Substitutions in a helical minibinder against a PepSY-like domain

The surface covered by the binder lay in the C-terminal part of the target, a putative beta-lactamase-inhibitor-like PepSY-like domain-containing protein from Brumimicrobium. It comprised the end of a helix, adjoining loops and stretches of strand, which the binder, a 74-residue miniprotein, met with two helices.

Target sequence: MNTRKIIENTIITTAIGIVILRLKKDKIVYVDTLPEIIKDYVSIHFPEHFIKKAVTYKVGFKRSYKVFLNGKINLKFNNKGKAIEIESGNKLPDSVVPTKLASFVTAYFPENSIVEWELERNAQEIELDNGLELAFDLNGDFINVEK

Starting binder sequence: SEQEIRLQRWKDLLEKLDESEEKYKERLADVEENGGENPEEKKKNLRKSIKKTQKNKGRLRASIKEMEEEIAAQ

This is the structural model for those sequences.
Amino acid sequence: MNTRKIIENTIITTAIGIVILRLKKDKIVYVDTLPEIIKDYVSIHFPEHFIKKAVTYKVGFKRSYKVFLNGKINLKFNNKGKAIEIESGNKLPDSVVPTKLASFVTAYFPENSIVEWELERNAQEIELDNGLELAFDLNGDFINVEK
Amino acid sequence: SEQEIRLQRWKDLLEKLDESEEKYKERLADVEENGGENPEEKKKNLRKSIKKTQKNKGRLRASIKEMEEEIAAQ
């Protein structure tokens, strides 16, 4: 195979790899194009923050969103615009954590703050500022083994 | 005291986390031996759950130790 064919095959292989990577990447979207329910969520619960960046991505056939605020606050929303994950380096607003989860933390870890919350199919999880990760059912009752 | 009540609550949680780790390990061993639906995905998720549980136990043990030292220093 001469040098020209080697270069052409390398370019083609590289281009295919780039296309595959691009098909798997999150897509940046303009903040104005976000669903209103998502923009409302941010303005209501994080009124002193603004959206720096937003991306969309697919989970199966459904489109989800990652929203990045100033202050290293990261949010995820499902295809219906429901918040499913909140990550911060600091205490989360009381308004974004279910009351039963917050009450458990006040009772068991009164000197700690909730810094992350995640909703899953059959459970929800929090992370405390000391790194503990606690699981609860969808009703907010503590569980020790997820199904 | 409130410190002693909190310490006992933490010890109770640690026991629950020990049980969680054992149950996840038993499930992992069953999948490794018997397979089932989507065995590689199940094993991956079970290993992740075991790691998370072990990390939680470590952090809780550190908190327990610190509280016990505070109580002993009184």
């Amino acid at each position: 195979m001469n040098t020209r064919k080697i270069i052409e095959n390398t370019i083609i292989t590289t281009a295919i790899g780039i296309v595959i990577l691009r098909l798997k990447k999150d897509k940046i979207v303009y903040v104005d194009t976000l669903p209103e329910i998502i923009k409302d969520y941010v303005s209501i619960h994080f009124p002193e923050h603004f959206i720096k960046k937003a991306v969309t991505y697919k989970v199966g056939f459904k489109r989800s969103y990652k929203v990045f605020l100033n202050g290293k606050i990261n949010l995820k929303f499902n295809n219906k615009g429901k918040a499913i994950e909140i990550e911060s380096g600091n205490k989360l607003p009381d308004s974004v954590v279910p009351t039963k989860l917050a009450s458990f933390v006040t009772a068991y870890f009164p000197e700690n703050s909730i810094v992350e919350w995640e909703l899953e199919r059959n459970a929800q999880e929090i992370e405390l500022d000391n790194g503990l990760e606690l699981a609860f059912d969808l009703n907010g009752d503590f569980i020790n083994v997820e199904k | 005291s409130e410190q002693e009540i909190r310490l006992q609550r933490w010890k109770d949680l640690l026991e629950k986390l020990d049980e969680s780790e054992e149950k996840y390990k038993e499930r992992l061993a069953d999948v490794e031996e018997n397979g089932g639906e989507n065995p590689e995905e199940k094993k991956k998720n079970l290993r992740k759950s075991i790691k998370k549980t072990q990390k939680n136990k470590g952090r809780l043990r550190a908190s327990i130790k610190e509280m016990e030292e505070e109580i002993a220093a009184q």

The binder's first helix ran from the target's Ala107–Glu111 segment to its Phe142–Glu146 loop, while the second lay against Glu125 and Asn130–Glu133. Throughout, residues numbered above 100 belong to the target, and the rest to the binder unless stated otherwise. All structures and outcomes were computed, and none was tested experimentally. Each step modified the incumbent, the best design so far, and was compared with it.

1. Tyr24 to Met, in the first helix, was predicted to be deleterious. Tyrosine had rested on Val145 and hydrogen-bonded to the Glu146 backbone, whereas methionine only grazed Val145. Lys23 also left Val145, and Arg27 lost its own bond to Glu146, suggesting that the tyrosine positioned its neighbours. The starting design remained the incumbent.

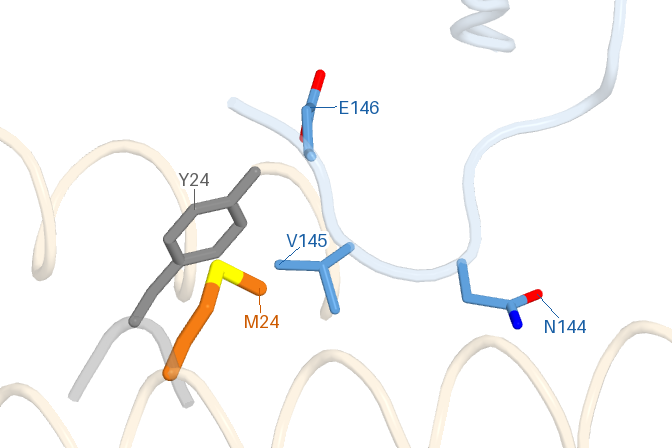
Tyr24 to Met near Asn144, Val145 and Glu146, with the old side chain gray, the new one orange and target residues blue. Here and below, any dashes link polar atoms that lie close in one sampled model; the text follows the consensus of the predictions, so the two can differ.

2. Lys23 to Glu, with Lys55 to Arg in the second helix, came out ahead in the prediction, and both were carried forward. Glu23 lay against Val145 as lysine had, and Arg55 brushed Glu133 where Lys55 had made no stable contact. Arg59 lost its hydrogen bond to the Gly131 backbone. These small shifts did not clearly explain the gain.

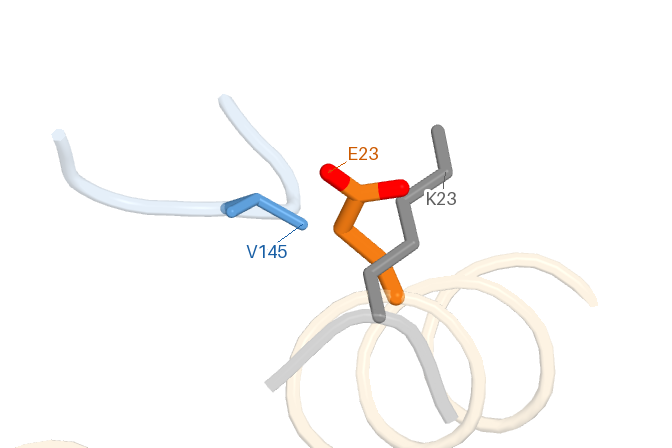
Lys23 to Glu beside Val145 of the target.

3. Glu19 to Gln and Tyr24 to Trp together fell far behind in the prediction. Position 19 gave up a marginal contact with Asn144. Tryptophan still covered Val145, but neither it nor Arg27 bonded to Glu146, so a larger ring apparently could not replace the tyrosine hydroxyl. Arg59 switched its backbone partner from Asn130 to Gly131.

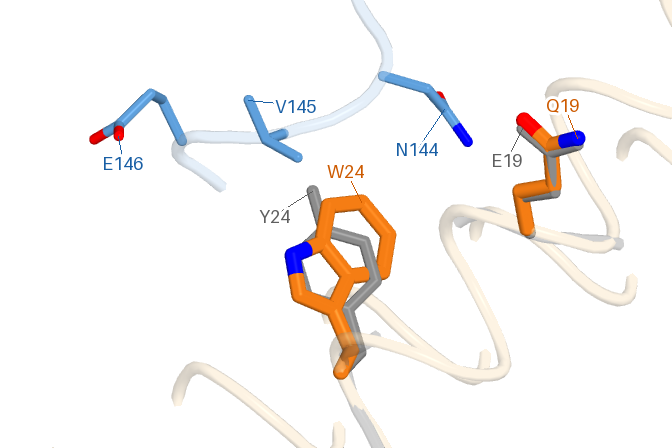
Tyr24 to Trp and Glu19 to Gln near Asn144–Glu146, with the old binder laid onto the new pose.

4. Arg6 to Tyr, combined with Tyr24 to Gln, was predicted to be strongly deleterious. Tyr6 stayed on Pro110 but could not form arginine's salt bridge with Glu111. Gln24 kept the Val145 contact, yet the bonds from positions 24 and 27 to Glu146 vanished again, and Arg59 regaining Gly131 evidently did not compensate.

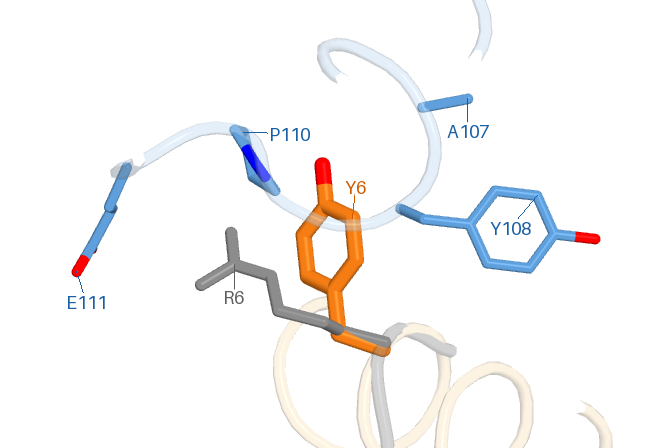
Arg6 to Tyr, shown with Ala107, Tyr108, Pro110 and Glu111.

5. Asn56 to Met, in the second helix, came out far behind in the prediction. Asparagine had nestled against Leu132 and Glu133 and hydrogen-bonded to the Glu133 backbone. With methionine, which has no amide to pair with a strand edge, the binder could not be placed reliably.

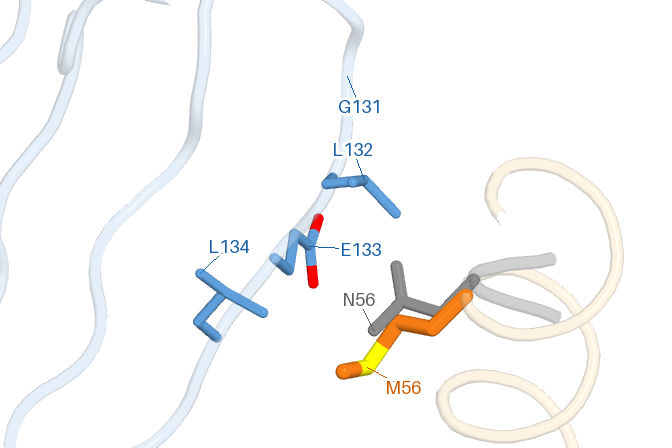
Asn56 to Met beside the target's Gly131–Leu134 strand.

6. Asn56 to Phe was likewise predicted to be highly deleterious. The binding mode was again uncertain, so no new contacts could be assigned. Since both a flexible and an aromatic hydrophobe fared badly, the site probably required asparagine's small size, its hydrogen bond, or both.

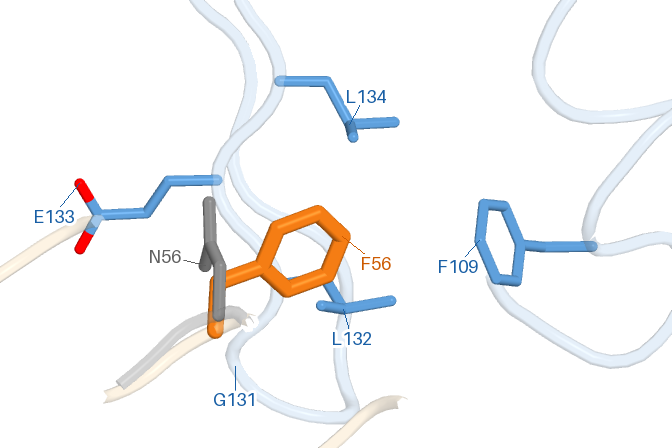
Asn56 to Phe near Phe109 and Gly131–Leu134, with the variant laid onto the earlier pose.

7. Arg9 to Trp and Arg59 to His put the design far behind in the prediction. His59 preserved arginine's contacts along Asn130–Leu132, but Trp9 kept only Tyr108 and lost the hydrogen bond to the Ala107 backbone. The Arg6–Glu111 salt bridge, the Leu13–Phe109 contact and Ser20's bond to the Asn144 backbone also disappeared. This pointed to a disturbed first helix, although neither substitution was tried alone.

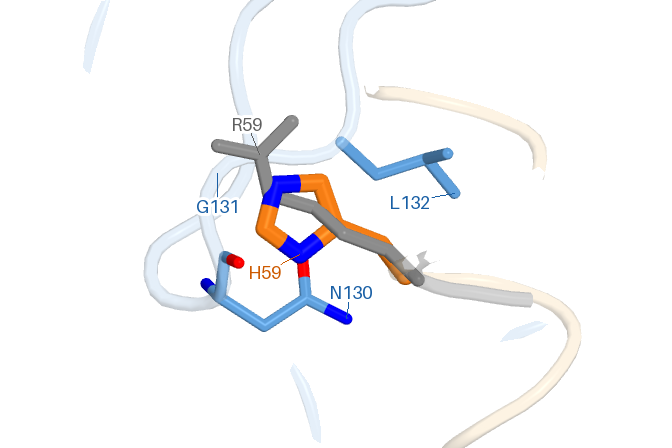
Arg59 to His against Asn130, Gly131 and Leu132.

8. The pairing of Arg6 to Gln with Arg55 to Gly was predicted to be deleterious. Gln6 remained on Pro110 and exchanged the Glu111 salt bridge for a hydrogen bond to the Tyr108 backbone, while Arg59 recovered Gly131. Gly55 no longer reached Glu133, and glycine's poor helix propensity may have added to the cost.

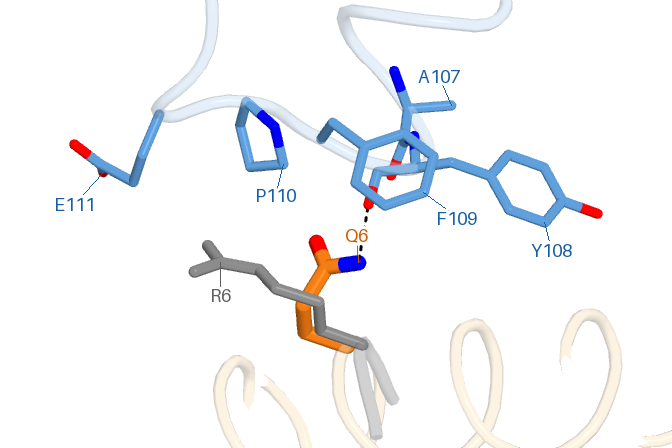
Arg6 to Gln alongside target residues Ala107–Glu111.

9. Ser20 to Val, midway along the first helix, came out far behind in the prediction. Serine had hydrogen-bonded to the Asn144 backbone, whereas valine merely pressed against Asn144 and Val145. Although Arg59 regained Gly131, covering a polar backbone group with a branched hydrocarbon seemed a poor trade.

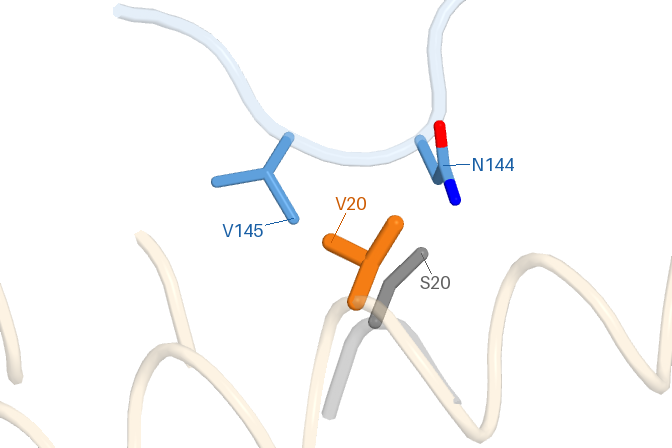
Ser20 to Val next to Asn144 and Val145.

10. Arg27 to Lys together with Arg59 to Ser was predicted to be severely deleterious. The arginines had bonded to the backbone at Glu146 and Asn130, respectively, and Arg59 had also covered Gly131 and Leu132. The variant had no dependable placement, perhaps because both helices lost support at once.

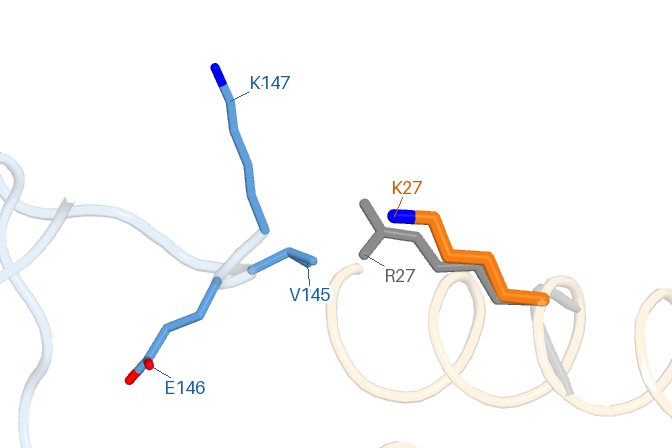
Arg27 to Lys near Val145–Lys147, with the variant laid onto the earlier pose.

11. Leu17 to Phe, in the first helix, was predicted to be beneficial and joined the incumbent. Leucine had made no lasting contact, but the ring just reached Leu132, Leu134 and Phe142, and Arg59 recovered its bond to Gly131. The larger side chain plausibly filled space above this hydrophobic patch.

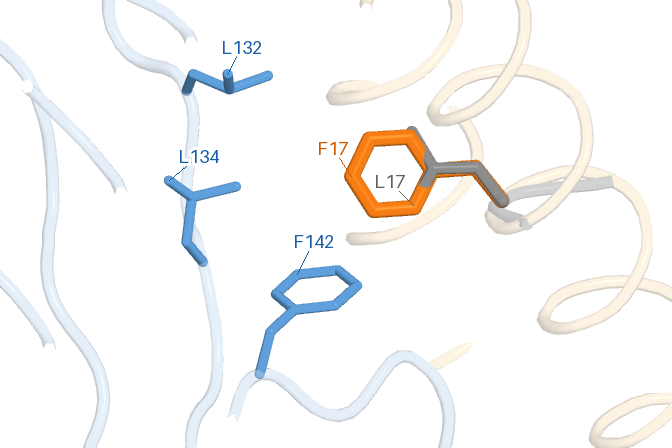
Leu17 to Phe facing Leu132, Leu134 and Phe142.

12. Arg9 to Lys was predicted to be neutral and was not adopted. Lysine reproduced both the hydrogen bond to the Ala107 backbone and the contact with Tyr108. Either long, cationic donor appeared to suit the end of this target helix.

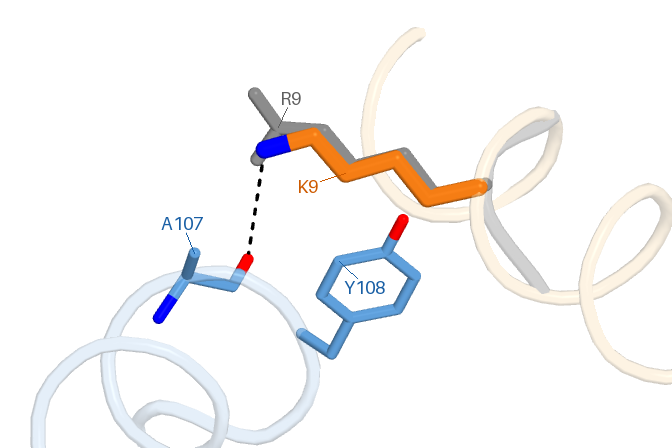
Arg9 to Lys beside Ala107 and Tyr108.

13. Lys16 to Tyr with Glu23 to Asp came out behind in the prediction. Position 16 kept its main-chain hydrogen bond to Asn144 and now leaned on that residue, while Asp23 still met Val145. However, Ser20 lost a bond to the Asn144 side chain, possibly through crowding by the ring, and Arg59 let go of Gly131.

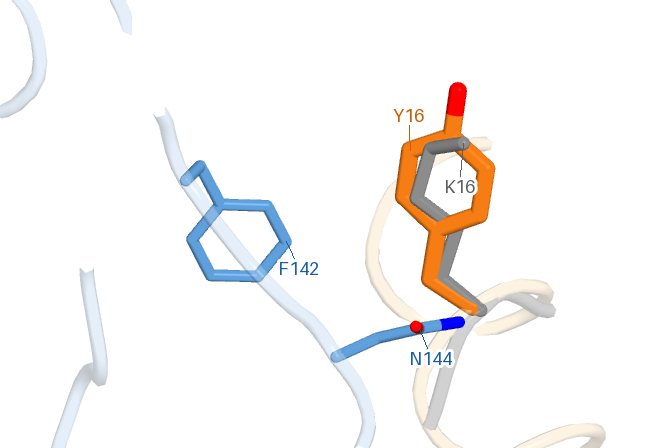
Lys16 to Tyr near Phe142 and Asn144.

14. Introducing Arg6 to Glu and Lys16 to Glu was predicted to be deleterious. Glu6 touched Pro110 as arginine had. Glu16 bonded to Asn144 through its side chain instead of its main chain, and Ser20 lost its bond to the Asn144 side chain. Added negative charge near acidic residues such as Glu111 may have been unfavorable.

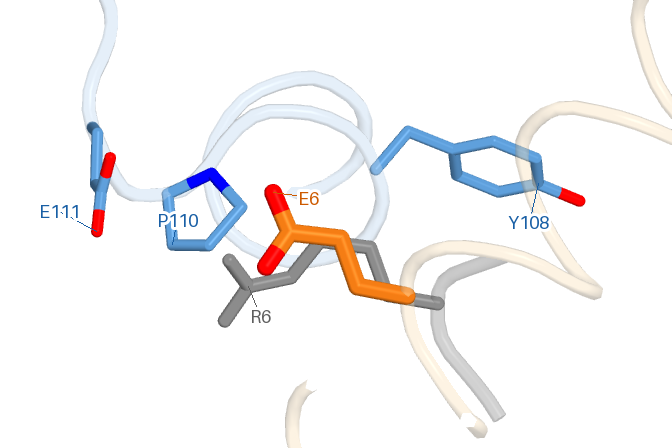
Arg6 to Glu, shown with Tyr108, Pro110 and Glu111.

15. Arg59 to Lys was neutral in the prediction, leaving the incumbent unchanged. Lysine still lay across Gly131 and Leu132 but made neither of arginine's backbone bonds, to Asn130 and Gly131, and Ser20 again lost the Asn144 side chain. Those bonds therefore seemed dispensable.

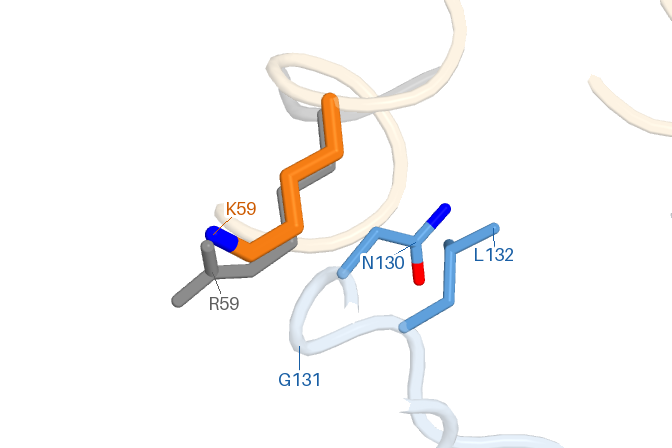
Arg59 to Lys against target residues Asn130–Leu132.

16. Leu13 to Ile and Lys52 to Tyr were jointly predicted to be strongly deleterious. Position 13 kept Phe109 but traded Phe142 for Phe104 and Tyr108. Tyr52 abandoned lysine's Glu125 salt bridge and Glu133 contact for the target's own Thr3 and Ile6. Phe17 settled onto Leu132, while Ser20 lost the Asn144 side chain. Removing a cation from an acidic site was a plausible, though not isolated, cause.

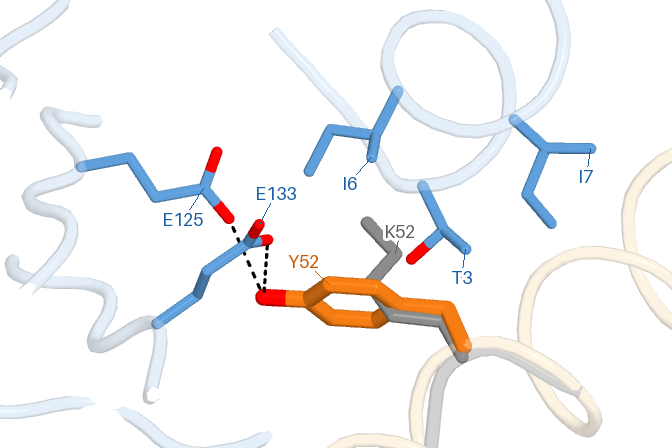
Lys52 to Tyr with the target's Thr3, Ile6, Glu125 and Glu133, the old binder laid onto the new pose.

17. Ser20 to Arg, accompanied by Arg55 to Gln, came out behind in the prediction. Arg20 retained the bond to the Asn144 backbone, though not to its side chain, and extended to Val145. Gln55 lost the salt bridge that Arg55 had by then formed with Glu133, and Lys52 moved its bridge from Glu125 to Glu133. The acidic pair was probably less well served by a lone cation.

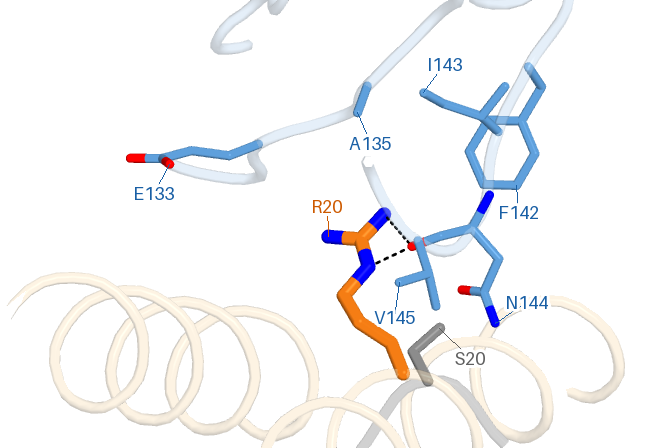
Ser20 to Arg near Glu133 and Phe142–Val145.

18. Arg6 to Ile with Arg59 to Ile was predicted to be beneficial, and both entered the incumbent. Ile6 kept the Pro110 contact. Ile59 lay over Asn130, Gly131 and Leu132 without arginine's hydrogen bonds, while Arg55 took over the bond to the Gly131 backbone. Nonpolar contact apparently sufficed at both positions, though their separate contributions were unresolved.

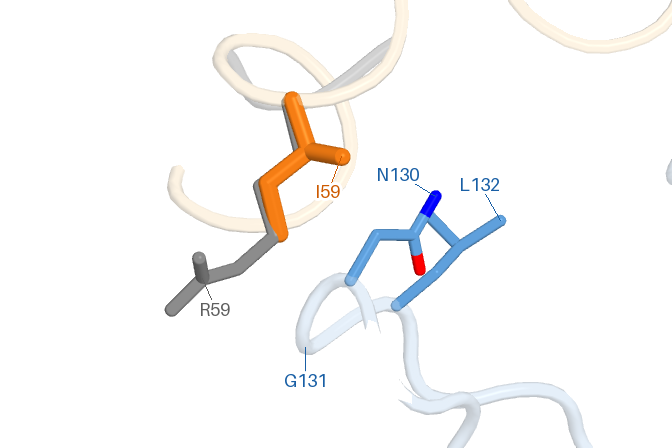
Arg59 to Ile over Asn130, Gly131 and Leu132.

19. Phe17 to Tyr and Tyr24 to Phe came out behind in the prediction. Tyr17 left the hydrophobic patch for Asn144 and Val145, while Phe24 stayed on Val145 but had no hydroxyl for Glu146. Ser20 and Arg27 lost their bonds to the target backbone, and Glu23 its Val145 contact. The hydroxyl seemed more useful at position 24 than at 17.

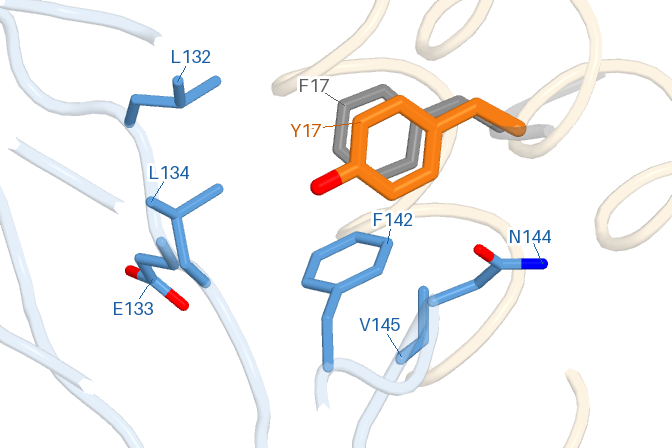
Phe17 to Tyr, shown with Leu132, Leu134, Phe142, Asn144 and Val145.

The best design overall was that of step 18, carrying Ile6, Phe17, Glu23, Arg55 and Ile59. It came out far ahead of the starting design in the prediction, with a confidently modelled interface.

Final binder sequence: SEQEIILQRWKDLLEKFDESEEEYKERLADVEENGGENPEEKKKNLRKSIKKTQRNKGILRASIKEMEEEIAAQ

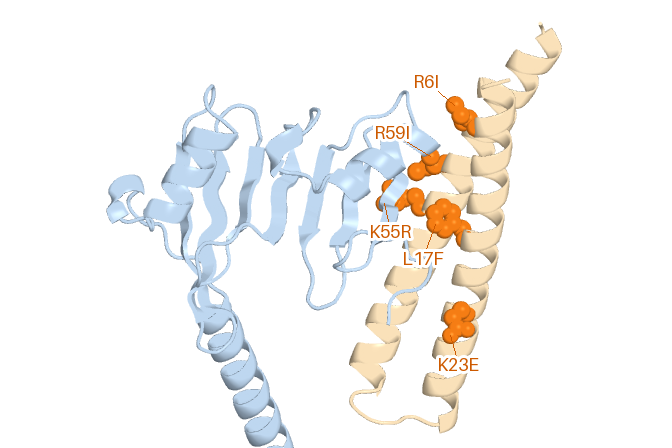
The final complex, with the target pale blue, the binder pale orange and side chains that differ from the start as orange spheres.

The predictions favored a binder that satisfied the target's exposed backbone: Asn56 at Glu133, Ser20 at Asn144, Tyr24 and Arg27 at Glu146, and arginine or lysine at position 9 for Ala107. Between these anchors they favored hydrophobic side chains, with Phe17 toward Leu132, Leu134 and Phe142, and Leu13 on Phe109 and Phe142. Trp10 and Leu60 also lay on Phe109 but were never varied. The cations Lys52 and Arg55 suited the acidic Glu125 and Glu133, while positions 6 and 59 accepted isoleucine as a pair. The predictions argued against bulky hydrophobes at position 56, valine at 20 and replacing Tyr24, and, less certainly because those substitutions came in pairs, against removing the positive charge at 9, 52 or 55.